# Substitutions in a minibinder against an aldolase

The target is an aldolase from the Rhizobium/Agrobacterium group, possibly a single domain of it.

Target sequence: MYALRERGRALEDKFAYDQSFQFRAEARRNKLMGLWAASLLGVADADGYVQDLVSFTLDDKTLHDIATKLRHDFDAAGIAVTDEQLQAKMHDLLIEVVKEMQTA

Starting binder sequence: SVAEAIAEAEELEAELVELKAKGEATEETVEKKQKELEKIVKKMPKRQQELYEKFKKRLKKMKNPAMALNFIIKFVITLLEILN

All structures are predicted, and every outcome is computed from the modelled interface rather than measured.

Mutant 1. I82S replaces an isoleucine on binder helix 4 that lies against target A27, K31 and V54 and makes a backbone hydrogen bond to K31. The mutant is inferior by the score to the starting design, which remains the running best. No reliable binding pose emerges, probably because a small, polar serine cannot supply the nonpolar contact of isoleucine.

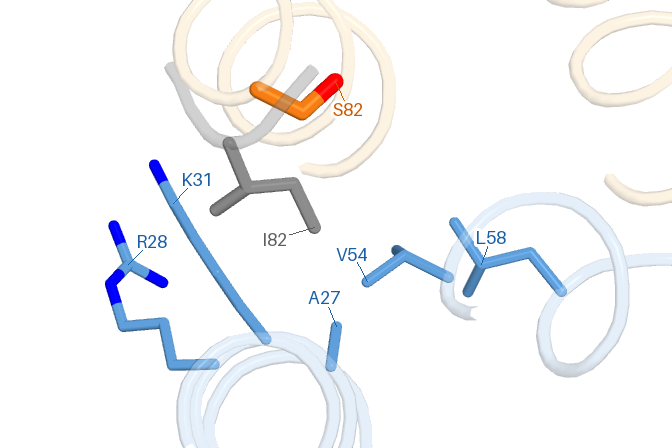
I82S, laid onto the earlier pose near target A27, K31 and V54, with the old side chain gray, the new one orange and target residues blue. Only one of the repeated predictions is pictured each time, with dashes for its possible hydrogen bonds; the discussion ignores those that don't recur across predictions.

Mutant 2. I82V shortens the same isoleucine, beside target A27, K31 and V54, by one carbon. Predicted affinity is essentially unchanged, and I82 stays. Valine touches target A27, R28 and V54, while binder E81 gains a salt bridge to target R24 and binder F55 leaves target F23. A smaller branched hydrophobic residue appears sufficient here.

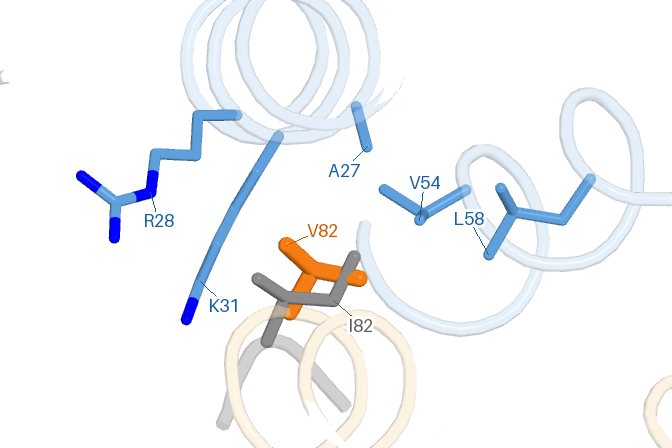
I82V with target A27, R28, K31 and V54.

Mutant 3. T78I puts a larger, nonpolar residue in place of a helix 4 threonine that only grazes target R24 and R28. Predicted affinity is lower than for the running best, so the substitution is dropped. The binder cannot be placed with confidence, which leaves the cause uncertain, although isoleucine may be too bulky for the space.

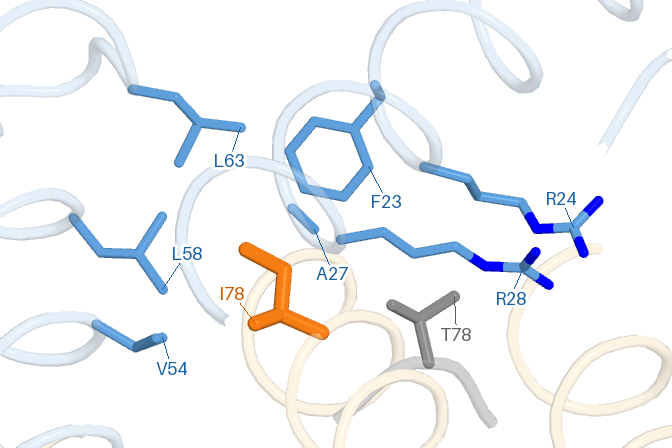
T78I with target F23, R24, A27 and R28.

Mutant 4. F71W enlarges an aromatic residue on helix 4 that rests on target A16 and S20. This mutant is far superior by the score and becomes the running best. The pose shifts, and W71 meets target Q19, S20 and F23. Binder K54 gains hydrogen bonds to target S55, binder L51 moves from target L58 to V54, and binder K74 and I82 lose their packing against target R24 and A27, respectively. The benefit may come both from the broader ring reaching F23 and from the reseating of helix 3.

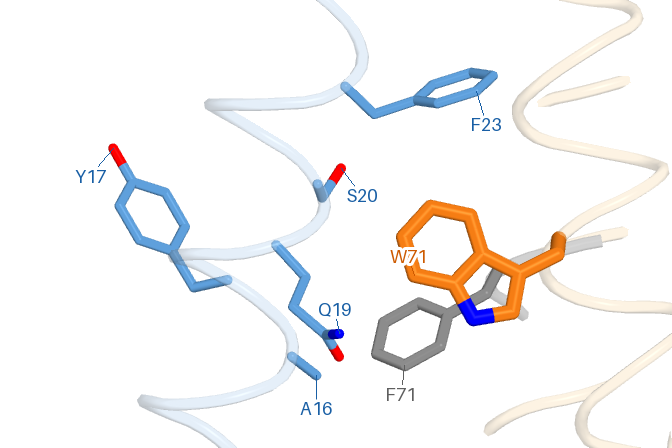
F71W with target A16, Q19, S20 and F23.

Mutant 5. L83N, made with W71 in place, changes a leucine near the end of helix 4 that contacts target Q51. Predicted affinity is much lower, and the leucine is retained. The model finds no dependable pose. Asparagine is similar in size but polar and less favorable in a helix, so lost packing or a frayed helix end could be responsible.

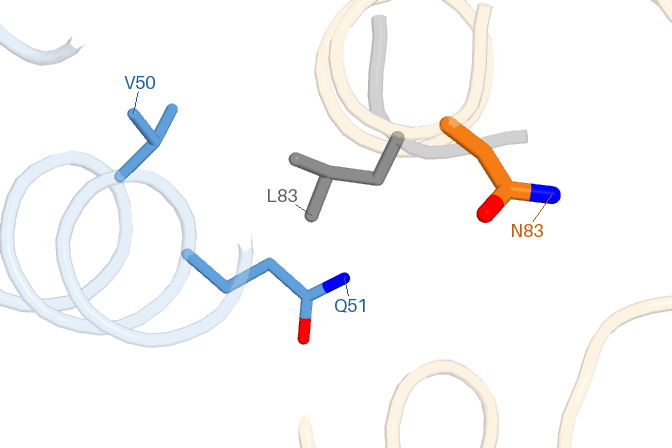
L83N with target V50 and Q51.

Mutant 6. R47N removes a helix 3 arginine that lies along target Q51 and forms a salt bridge with target D52. By the score, the result is inferior to the running best and is set aside. N47 hydrogen-bonds to Q51 but has no ionic pairing with D52, and binder K54 loses its packing against target D59. The missing positive charge is the likely cost.

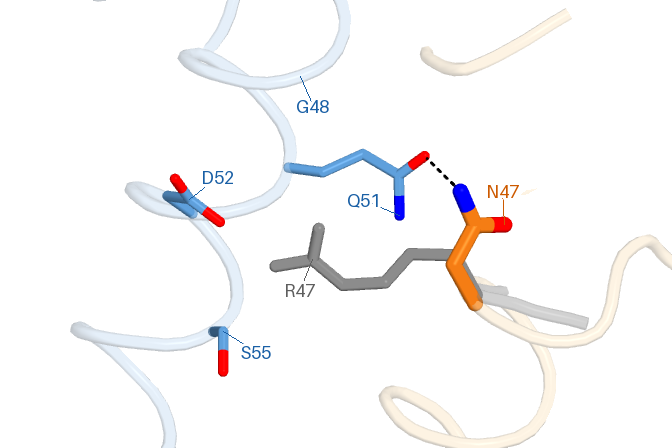
R47N with target G48, Q51, D52 and S55.

Mutant 7. R47Y exchanges that arginine, the partner of target Q51 and D52, for an aromatic residue. Predicted affinity is far lower, so R47 stays. Tyrosine rests against Q51 and hydrogen-bonds to its backbone, but the salt bridge is gone. Binder K54 also loses its hydrogen bond to the backbone of target S55 and its packing on target D59, which may explain why the penalty exceeds that of asparagine.

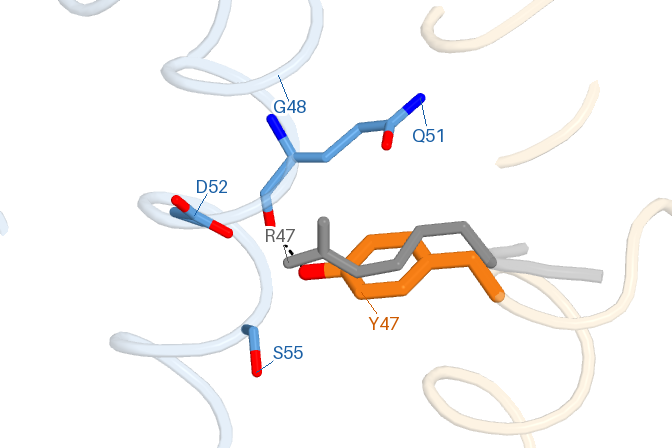
R47Y with target G48, Q51, D52 and S55.

Mutant 8. T78V swaps a hydroxyl for a methyl group on the helix 4 threonine, which now brushes target F23, R24 and A27. Predicted affinity is higher, and the design with W71 and V78 becomes the running best. Valine packs against those same residues, although binder R58 loses a salt bridge to target D60. A nonpolar group of threonine's size seems to fit where isoleucine may not. However, T78I is modelled without F71W, so size may not be the only difference.

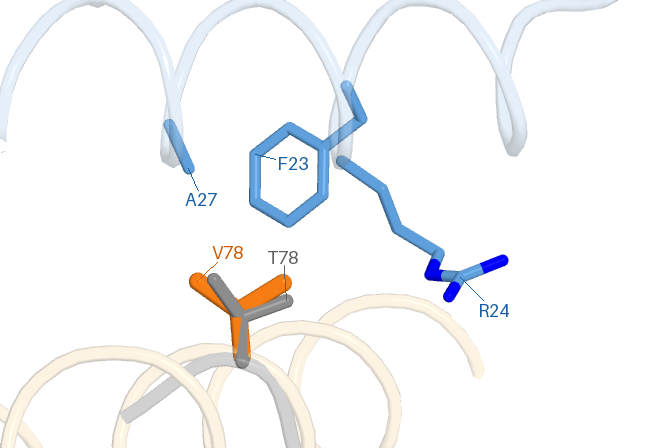
T78V with target F23, R24 and A27.

Mutant 9. A66Y adds a large ring at a helix 4 position that has no persistent contact with the target. The mutant is level with the running best by the score and is not adopted. Tyrosine also fails to engage the target, which probably explains the tie. A new contact between binder F75 and target V54 brings no evident benefit.

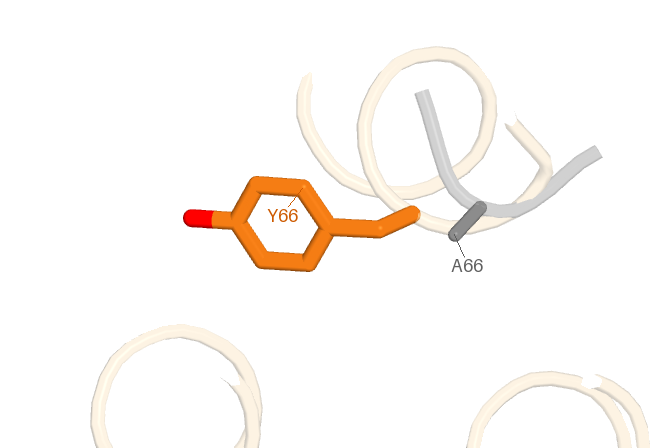
A66Y, with no target residue near enough to be drawn.

Mutant 10. L12I alters the branching of a helix 1 leucine that lies outside the interface. Predicted affinity stays about the same, and L12 is kept. Isoleucine likewise makes no lasting target contact, and the binder's fold presumably tolerates this conservative exchange.

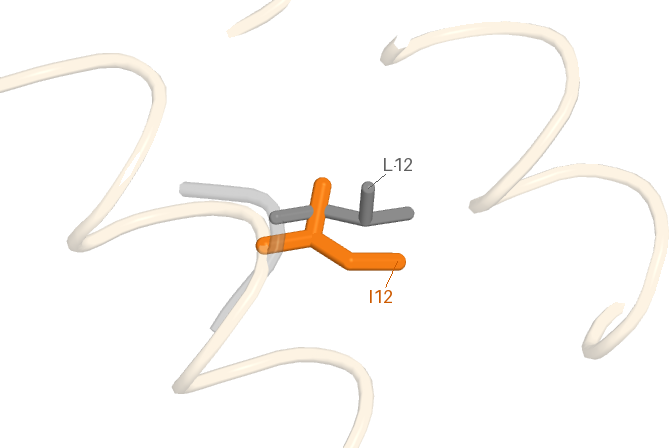
L12I, with no target residue within drawing range.

Mutant 11. E13L makes an acidic position on helix 1 hydrophobic; the glutamate has no regular partner on the target. The mutant is far inferior by the score and is discarded. The binder adopts a different pose, in which L13 just reaches target R24. That faint contact does not explain the loss, but removing a charge or exposing a nonpolar patch may favor a poorer arrangement.

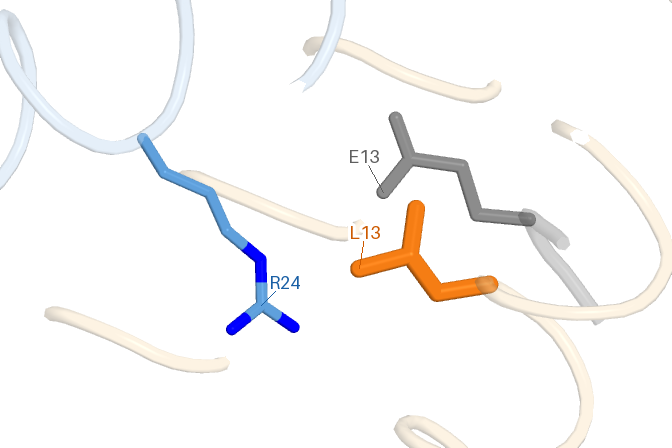
E13L with target R24, the old binder laid onto the new pose.

Mutant 12. I82P introduces proline on helix 4, where isoleucine now touches target R28 and K31 and makes a backbone hydrogen bond to K31. Predicted affinity is much lower, leaving the running best unchanged. Proline only skims R28, and binder L83 loses target Q51. New contacts, including a backbone hydrogen bond from binder V78 to target K31, do not compensate. Lacking an amide hydrogen, proline probably distorts the helix end as well as removing packing.

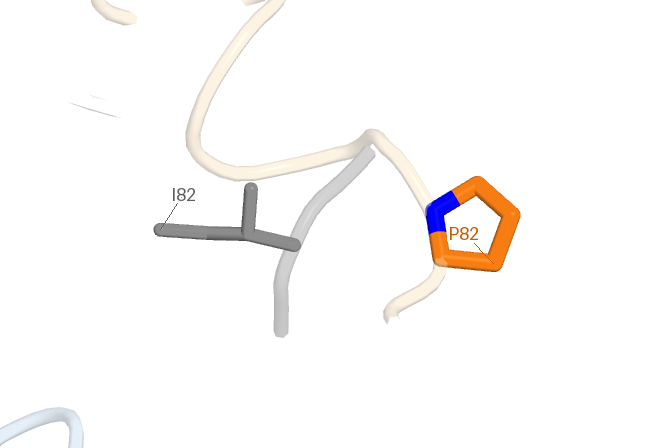
I82P, the old binder laid onto the new pose, with no target residue close enough to be drawn.

Mutant 13. M67I places a branched side chain on helix 4, replacing a methionine with no stable target contact. By the score the two designs are comparable, and M67 remains. Isoleucine also stays out of the interface. Binder R58 moves its hydrogen bond from the backbone of target T57 to that of D59, apparently an even trade.

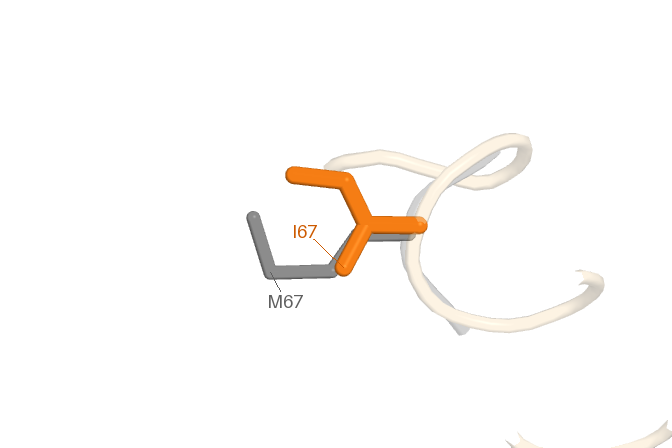
M67I, with no target residue near enough to show.

Mutant 14. Q48H changes a helix 3 glutamine that makes only marginal contact with target Q51. The result is far inferior by the score, and Q48 is retained. No trustworthy pose is obtained. The glutamine's slight contact does not account for so large an effect, though a rigid ring may fit poorly at the edge of the interface.

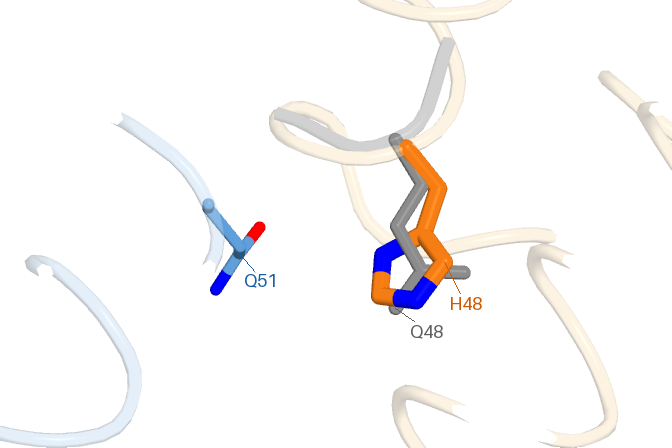
Q48H with target Q51, the mutant laid onto the earlier pose.

Mutant 15. R47H puts histidine in place of the arginine that touches target Q51 and pairs with target D52. Predicted affinity is lower, so the substitution is not carried forward. H47 packs against Q51 and hydrogen-bonds to it, but forms no salt bridge. Histidine is shorter and mostly neutral, and as with asparagine and tyrosine, bonding to Q51 seems unable to replace the charge pairing.

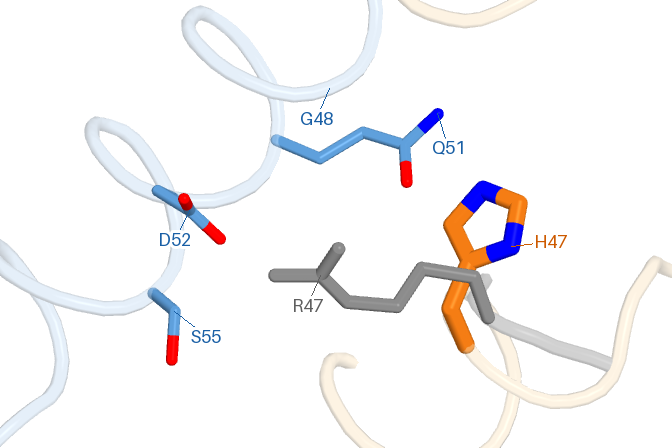
R47H with target G48, Q51, D52 and S55.

Mutant 16. K46P brings proline into helix 3 at a lysine that does not consistently touch the target. Predicted affinity is little changed, and the running best stands. Proline makes no steady target contact either. The position probably lies near the start of the helix, where proline is easier to accommodate than in later turns.

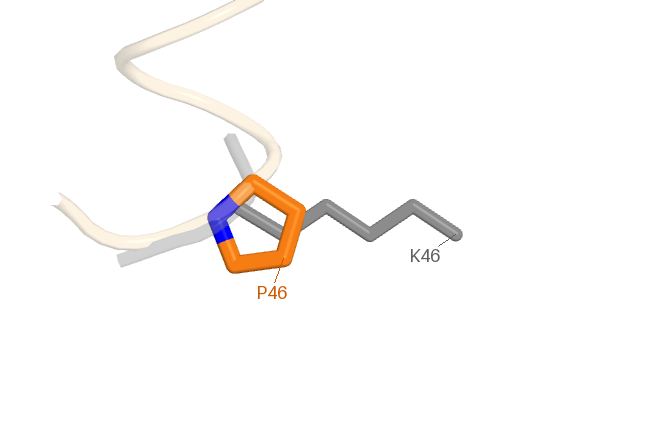
K46P, with no target residue close enough to appear.

Mutant 17. L51M gives a longer, more flexible side chain to a helix 3 position that sits on target V54 and S55. The mutant roughly matches the running best by the score and is not kept. Methionine reaches target Q51, V54 and L58, and binder R58 regains its salt bridge to target D60. Binder K54, however, loses its hydrogen bonds to target S55 and its salt bridge to target D59, so gains and losses plausibly cancel.

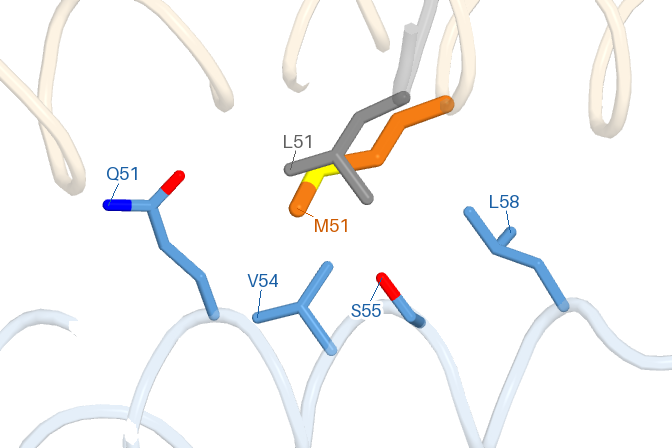
L51M with target Q51, V54, S55 and L58.

Mutant 18. L51W replaces the same leucine, against target V54 and S55, with a large aromatic residue. Predicted affinity is far lower, and L51 stays. The prediction yields no well-defined pose. A rigid indole probably crowds a site that accommodates leucine or flexible methionine.

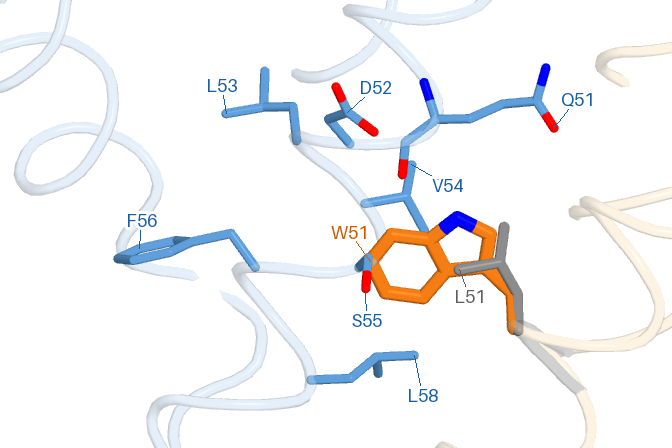
L51W with target Q51, V54, S55 and L58, the mutant laid onto the earlier pose.

The best design overall carries F71W and T78V. It is far superior to the starting design by the score, and its interface is predicted with confidence.

Final binder sequence: SVAEAIAEAEELEAELVELKAKGEATEETVEKKQKELEKIVKKMPKRQQELYEKFKKRLKKMKNPAMALNWIIKFVIVLLEILN

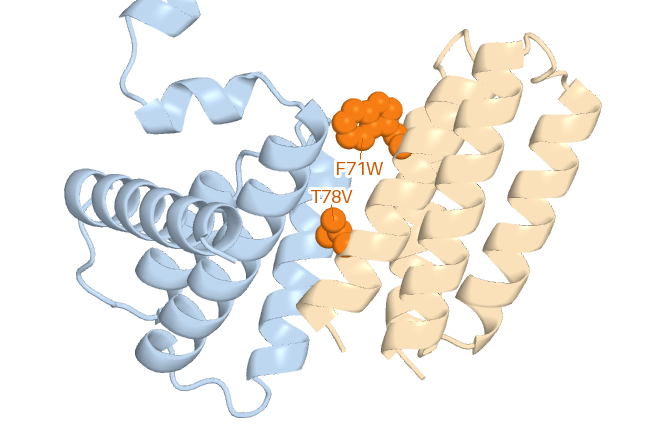
The whole final complex, with the target pale blue, the binder pale orange and the substituted side chains W71 and V78 as orange spheres.

The predictions favor a binder that covers a nonpolar patch around target F23, A27, V54 and L58 and complements the charges on either side. On binder helix 4, they favor tryptophan at 71 against target Q19 and F23, and a compact valine at 78 against target F23, R24 and A27. Binder position 82 suits isoleucine or valine, and 83 suits leucine. On helix 3, they favor arginine at 47 opposite target D52, leucine or methionine at 51 against target V54, and glutamine over histidine at 48.

Other modelled contacts are not tested by substitution. Binder F55 and F75 cover target F23 and L58, binder K54 bonds to target S55 and D59, and binder E81 pairs with target R24 and R28. Binder K74 and R58 hydrogen-bond to target S20 and the T57 backbone, respectively.

The predictions disfavor neutral replacements at binder position 47, tryptophan at 51, small polar residues at 82 or 83, and proline at 82. Isoleucine at 78 is also unfavorable, at least alongside F71. Substitutions outside the interface bring no predicted gain, and E13L suggests that even these can upset the pose.